# Reading a minibinder interface on an AraC-type domain

The target is an AraC-type DNA-binding domain-containing protein from Bacillota, possibly just one domain of it: MKNYRRNGIAAKLFYEGKVAEAVSLIVERKRKKKSEAYTSLYKQDIQKIETVTAYLNDHYAYTIPLERLAKIACMGTTKLKTTFKQFHGCTVTEYIQQRRMGQAEHLLSDTDFPIGQIAETVGYTSASRFAELFRKSTGLLPGEYRKMAKRK

The starting design is an 86-residue minibinder: SMSIKEQVRELLEEAKKEPKLRKAAEAIEKVYNDPGASDSELALAIFEGAIAMNPAVAGNPGNEEERRIRKKFFKLATELSDEIEQ

Backbone model:
């Protein structure tokens, strides 16, 4: 039961409570709309980066212009680099190198291909540069890695 | 089957075991445990927390687990956002 007329103090407190409730609901609605808007933008960006990532997973052994990746993502190149690093924690170049090293580890373990051929297959023209990068990535030279992997 | 939020809870426990992910995981957990936070605010916190995670670059033997956890947070935040929109 509402008692709007009992006294001026009670009516004033009731009115002030209704105003505070209305303000609180407006503030909460704005917070929710803001979080939904940011969440939608993040979801769109991750979908675009996943498309770029899928392309990279199929083409890491080739030279890929950054502008082709930007076109795939429907982004400018600056936004692509920033967004890619946000979601992967590394640059596009670092991602490609990781993929190349992972495939090299696979080839070293599962084939007897010469080290130079493996280097070319994963995208390097210099076997010595490949060996240096592989050692930085795994702690072992390619030949050492192969020897260890094949003993199992 | 586990709900999306149950999967987030389990992933938070995994993430806190990784030193480089712990601060971001704790930030997400604060929102997860906030009874005043909406599901959309939780999804946003997960997206922003996953972005704030800094997994080591490939070539460190322990980095694959950190990368897996980060990717799974992005997936769960997306699924939670999809549920909210329905």
């Amino acid at each position: 039961m509402k008692n709007y007329r009992r006294n001026g103090i009670a009516a004033k407190l009731f009115y002030e409570g209704k105003v505070a409730e209305a303000v609180s609901l407006i503030v909460e609605r704005k917070r929710k709309k803001k979080s939904e808007a940011y969440t939608s933008l993040y979801k769109q960006d991750i979908q675009k980066i996943e498309t770029v990532t899928a392309y990279l997973n199929d083409h890491y052994a080739y030279t890929i212009p950054l502008e082709r990746l930007a076109k795939i993502a429907c982004m400018g190149t600056t936004k692509l680099k920033t967004t890619f690093k946000q979601f992967h924690g590394c640059t596009v170049t670092e991602y490609i190198q990781q993929r190349r090293m992972g495939q090299a580890e696979h080839l070293l373990s599962d084939t007897d291909f010469p080290i130079g051929q493996i280097a070319e297959t994963v995208g390097y023209t210099s076997a010595s540069r490949f060996a240096e990068l592989f050692r930085k990535s795994t702690g072992l030279l390619p030949g050492e890695y192969r020897k260890m992997a094949k003993r199992k | 089957s586990m709900s999306i939020k149950e999967q987030v809870r389990e992933l938070l426990e995994e993430a806190k075991k990784e030193p480089k992910l712990r601060k971001a995981a704790e930030a997400i957990e604060k929102v997860y445990n906030d009874p005043g936070a909406s599901d959309s605010e939780l999804a946003l916190a997960i997206f922003e927390g996953a972005i704030a995670m800094n997994p080591a670059v490939a070539g460190n033997p322990g980095n694959e687990e950190e990368r897996r956890i980060r990717k799974k947070f992005f997936k769960l935040a997306t699924e939670l956002s999809d549920e909210i929109e329905q």

The site has two mostly helical parts, target R31 to I46 and target K85 to G89. Binder helix 3 runs along the first and reaches the second, while helix 4 touches target K43, I46, Q86 and F87. All structures and effects here come from computation, with no experimental measurement. Each round is compared with the baseline, the best design so far.

## Helix 3 against the target's S35 to I46

Round 1 makes the replacements S40D and E48M. Binder S40 hydrogen-bonds to target S35 and rests against E36, while binder E48 lies on target Y42. The variant ranks far lower and cannot be placed reliably. Aspartate may be repelled by target E36, though E48M could also contribute.

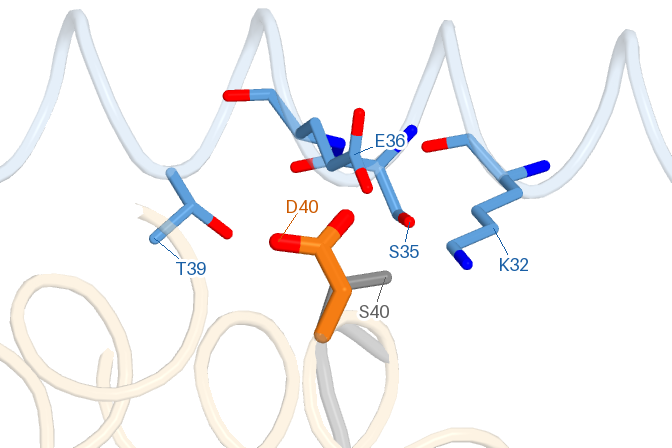
S40D overlaid on the baseline pose near target S35, E36 and T39, with the old side chain gray, the new one orange and target residues blue. Throughout, dashed lines are the polar contacts of just the one model drawn; a bond that most other predictions lack is treated as absent in the text.

Round 2 tries I46M and F47Y. Binder I46 has no persistent partner, and F47 sits against target T39, Y42 and K43. Predicted affinity increases, and both replacements enter the baseline. Y47 also reaches target I46, and the backbone of binder S40 bonds to target T39, although binder I51 loses target F87. Tyrosine plausibly suits this partly polar patch by keeping the ring and adding a hydroxyl, but its effect is not isolated.

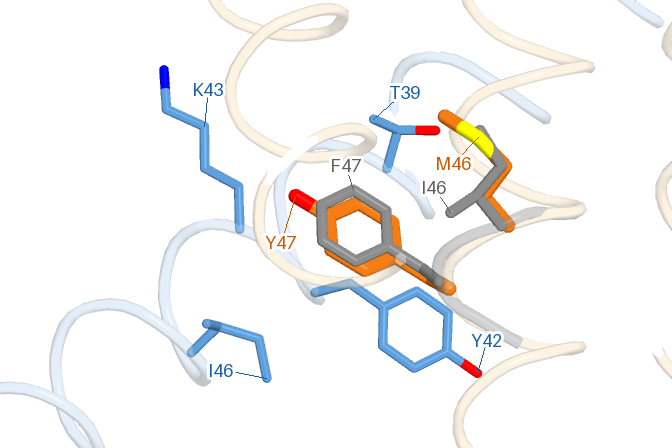
F47Y and I46M with target T39, Y42, K43 and I46.

Round 3 pairs S40H with A43G. Binder S40 touches target S35, E36 and T39, and binder A43 only grazes T39. The pair is predicted to bind much worse. H40 keeps the other contacts but loses S35, hydrogen bond included. Histidine may be too bulky here, and glycine may loosen the helix.

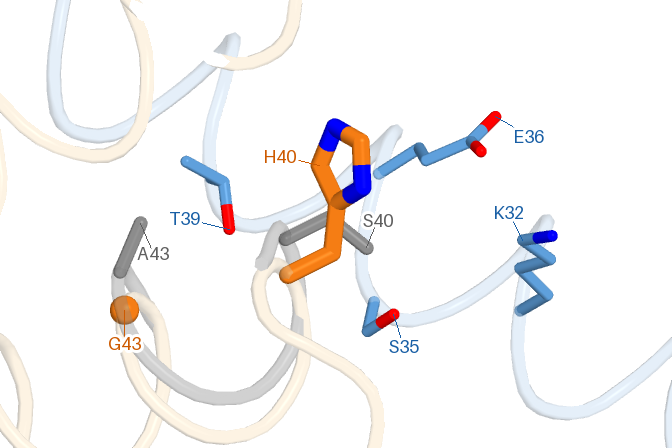
S40H and A43G beside target K32, S35, E36 and T39.

## Helix 4 and the target's K85 to G89

Round 4 brings P55N, R67E and D82N. Binder P55 touches target G89, R67 has no regular contact, and D82 forms a salt bridge with target K43. The design ranks higher and becomes the baseline. N82 now hydrogen-bonds to K43. N55 leaves G89, but binder N54 gains a hydrogen bond to the backbone of target Q86. Removing proline may let the end of helix 3 settle, although credit cannot be divided among the three.

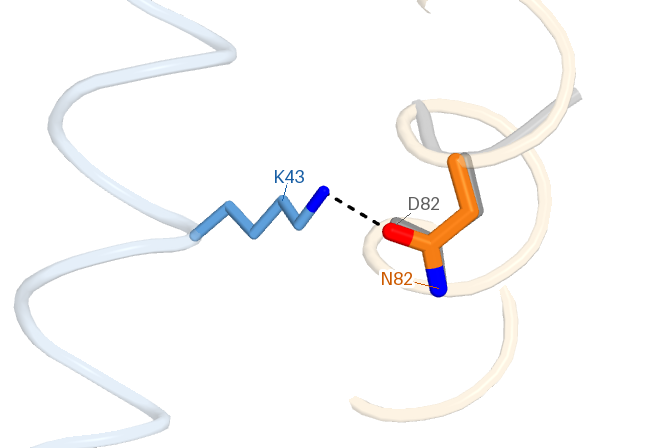
D82N next to target K43.

Round 5 tests Y32L and E67R, at binder positions with no lasting target contact. Predicted affinity is essentially unchanged, so the baseline stays. Neither new side chain engages the target, and binder R70 loses its bond to the backbone of target F87 at no evident cost.

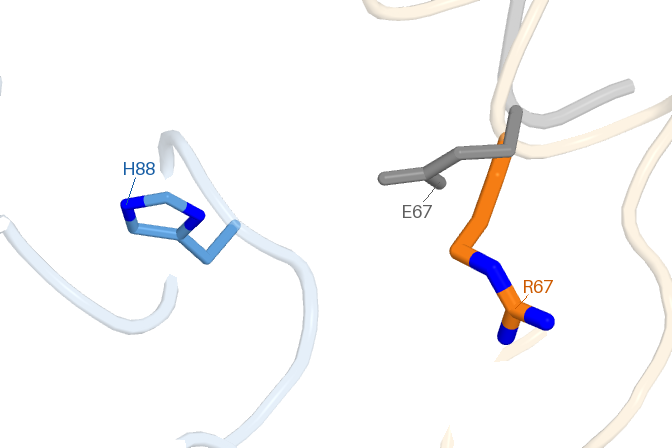
E67R near target H88.

Round 6 combines E48L, N54Y and E67S. Binder E48 lies on target Y42, N54 bonds to the backbone of target Q86 and touches G89, and E67 has no partner. The set is predicted to destabilize the complex and is dropped. L48 still meets Y42, S67 brushes target H88, and Y54 leans on target K85 and Q86 without the hydrogen bond. Helix 4 gains contacts with Q86 and F87, while binder S40 and Y47 lose packing against target S35 and T39, respectively. The new packing may not repay what is lost.

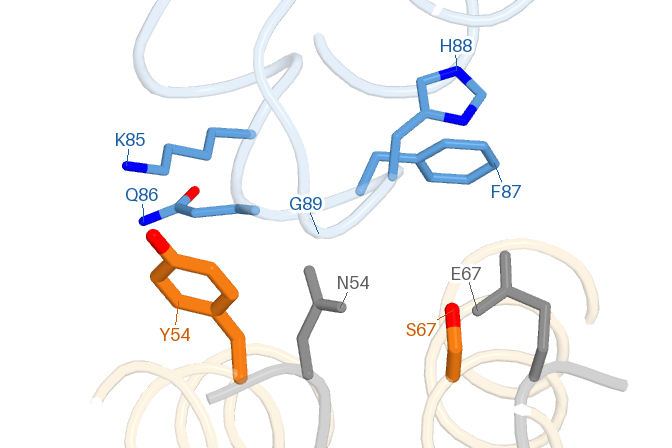
N54Y and E67S with target K85 through G89.

## The binder's outer surface and interface edges

Round 7 introduces K23E and Y32L in binder helix 2, where neither residue holds a target contact. It ranks about level with the baseline and is not kept. Both positions stay unengaged, and the bond from binder R70 to target F87 again disappears. Charge at position 23 seems to matter little.

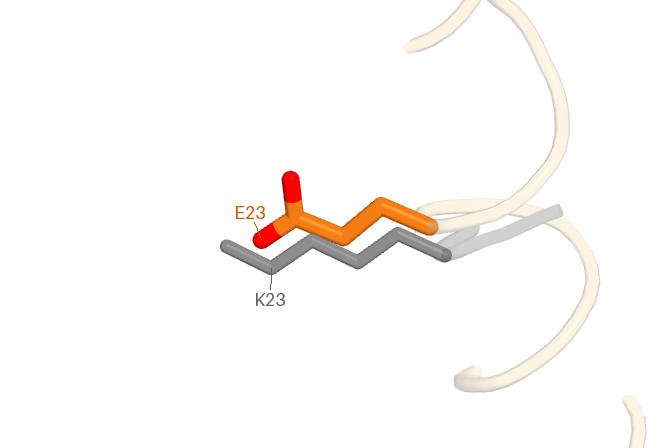
K23E, with no target residue near enough to draw.

Round 8 makes E41N, I51L and E85M. Binder E41 and E85 form salt bridges with target R31 and K43, respectively, and binder I51 fits against target Y42 and Q86. Predicted affinity falls sharply, and no dependable pose emerges. Removing both negative charges is a likely cause, though leucine's different branching may also fit poorly.

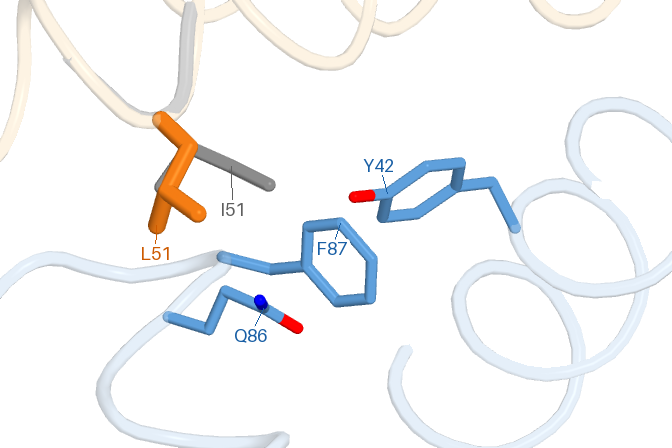
I51L overlaid on the baseline pose beside target Y42, Q86 and F87.

Round 9 tries K17A with E67R; neither binder residue has a consistent partner. The variant is predicted to bind about as well, and the baseline stands. The new side chains remain unengaged, and added packing between binder E41 and target S35 brings no clear benefit.

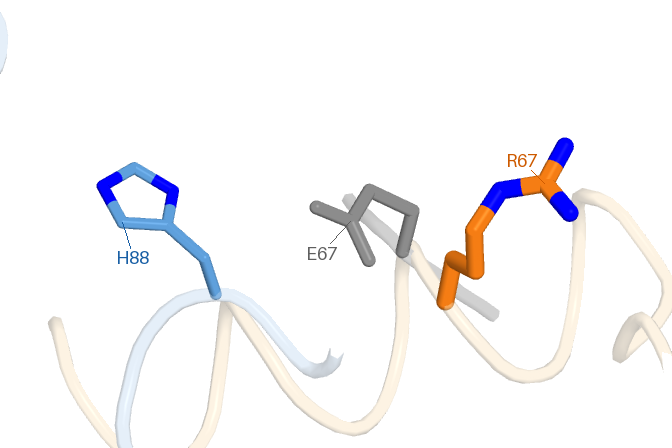
E67R in the vicinity of target H88.

Round 10 changes a binder loop and helix 4 with N63D and K72R, again at residues without steady target contacts. The ranking hardly moves, and neither is retained. No contacts change, which suggests that these positions tolerate similar side chains.

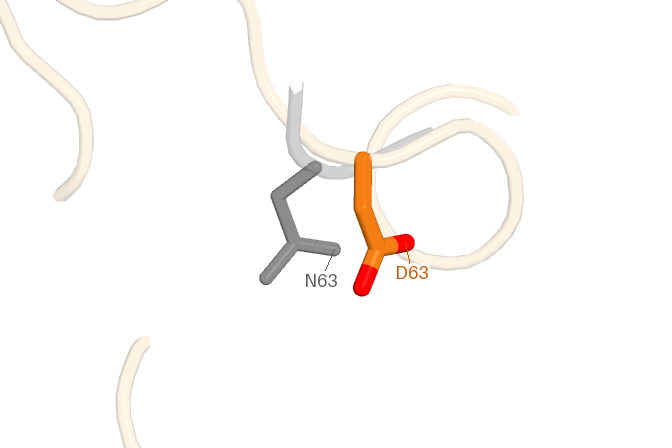
N63D, with no target residue within drawing range.

## Helix 3 and the loop before it

Round 11 applies L44A and T78V. Binder L44 nestles among target S35, Y38 and Y42, while T78 skims target K43 and I46. Predicted affinity is much lower. A44 only grazes S35, Y38 and T39, although V78 packs against target I46 and binder F74 gains target Q86. Alanine probably leaves a hollow where leucine covered the tyrosines.

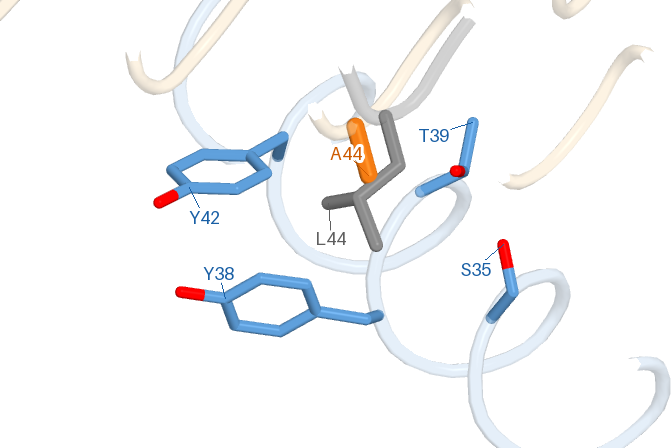
L44A among target S35, Y38, T39 and Y42.

Round 12 joins A50G to E67R, both at binder positions lacking a regular target contact. The pair is predicted to stabilize the complex and is carried forward. Neither residue gains a partner. However, binder E41 packs against target S35, the L44 backbone bonds to target T39, and N54 bonds to the backbone of target F87. Binder R70 loses its bond to F87, and Y47 loses target I46. Since E67R appeared in two neutral rounds, A50G is the likelier contributor, perhaps by letting helix 3 reseat, but it is never tested alone.

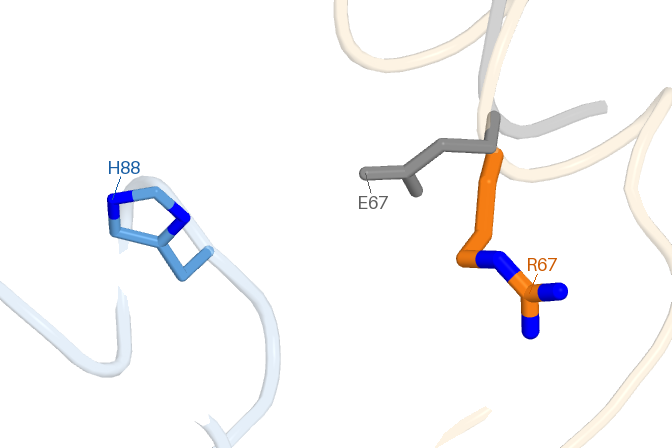
E67R shown with target H88.

Round 13 tests Y47D and I51V. Binder Y47 covers target T39, Y42 and K43, and I51 meets target Y42 and Q86. This design ranks far below the baseline, with no trustworthy pose. Both side chains shrink, probably stripping nonpolar cover from Y42, and an aspartate near K43 apparently cannot compensate.

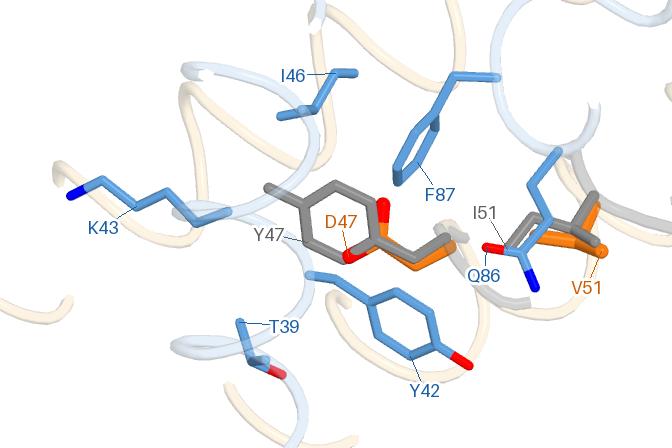
Y47D and I51V overlaid on the baseline pose near target T39, Y42, K43 and Q86.

Round 14 makes G36A and A43D. Binder G36, in the loop, bonds through its backbone to target R31, and A43 lightly touches target T39. The replacements are predicted to destabilize the complex severely, and its arrangement is left uncertain. The loop may need glycine's flexibility, or aspartate may be hard to bury against T39.

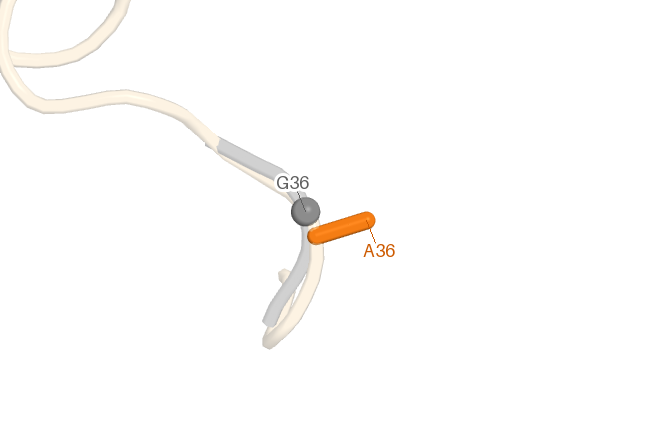
G36A overlaid on the baseline pose, with no target residue close enough to show.

Round 15 tries A43V and E85D. Binder A43 just reaches target T39, and E85 pairs with target K43. Predicted affinity decreases, so the baseline remains. V43 packs against T39 and D85 keeps the salt bridge, but binder S40 loses packing with target S35 and E36, as does E41 with S35. Valine may wedge this end of the helix away, though the shorter acid could also matter.

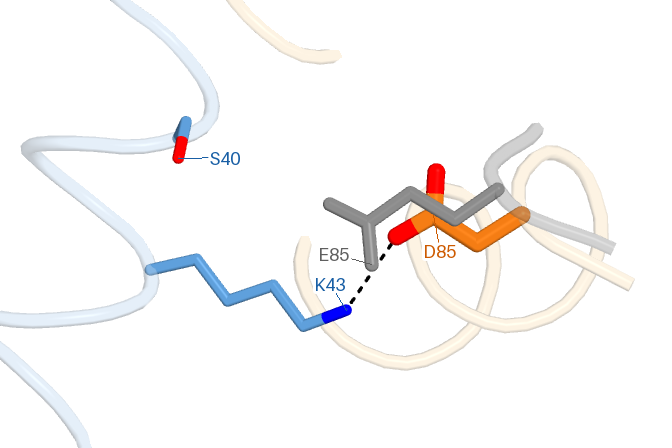
E85D beside target S40 and K43.

Round 16 introduces E41W and L44F. Binder E41 forms its salt bridge with target R31 and touches S35, while L44 contacts target S35, Y38, T39 and Y42. The variant is predicted to bind far worse, and the pose shifts. W41 gives up R31 to touch target K30 and bond to the backbone of I26. F44 exchanges target S35 for R29, and binder G36 loses its bond to R31. The large rings probably cannot fit the earlier arrangement, and fresh contacts do not make up for it.

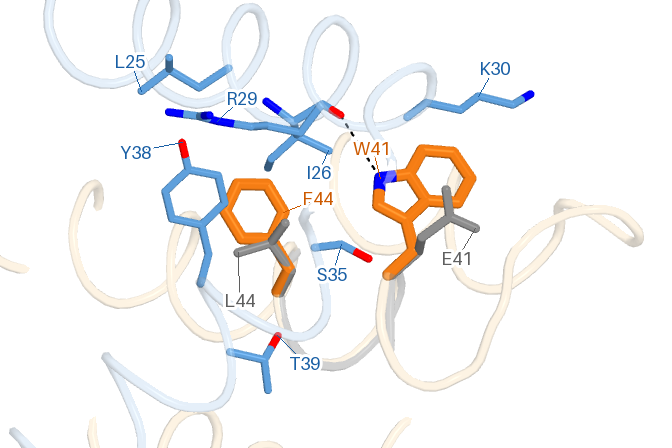
L44F and E41W, with the old binder overlaid on the new pose, near target I26, R29, K30, S35 and Y38.

## What the target asks of a binder

The best design comes from round 12. It ranks far higher than the start and has a confidently predicted interface. It carries I46M, F47Y, A50G, P55N and D82N, with position 67 back to arginine.

Its sequence is: SMSIKEQVRELLEEAKKEPKLRKAAEAIEKVYNDPGASDSELALAMYEGGIAMNNAVAGNPGNEEERRIRKKFFKLATELSNEIEQ

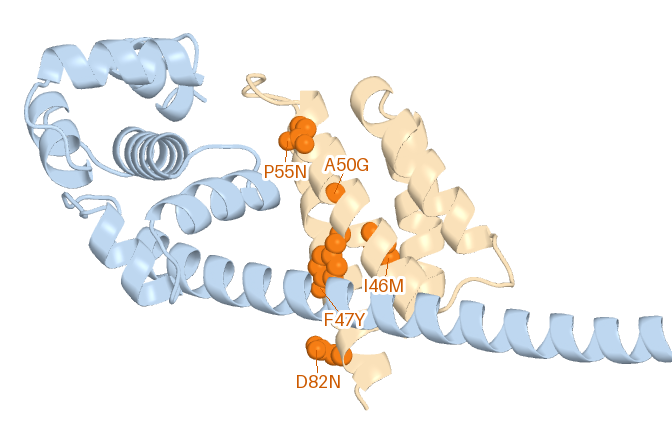
The final complex, with the target pale blue, the binder pale orange and side chains that differ from the start as orange spheres.

Because replacements come in groups, preferences at single positions are inferences. The predictions favor a largely nonpolar center around target Y42: leucine at binder 44, an aromatic ring at 47 and isoleucine at 51. Binder F74, never varied, covers target I46 and F87.

Around that center, they favor acids at binder 41 and 85 facing target R31 and K43, and a small hydroxyl at 40 for target S35. Asparagine at 54 suits the target backbone at Q86 and F87, and asparagine at 82 can bond to K43. The best design also keeps G36, A43 and E48, and has glycine at 50.

The predictions argue against shrinking the central side chains, putting large rings at 41 and 44, placing charge or bulk at 40 or 43, and removing both salt bridges. Replacements tried at binder 17, 23, 32, 63 and 72 make little predicted difference.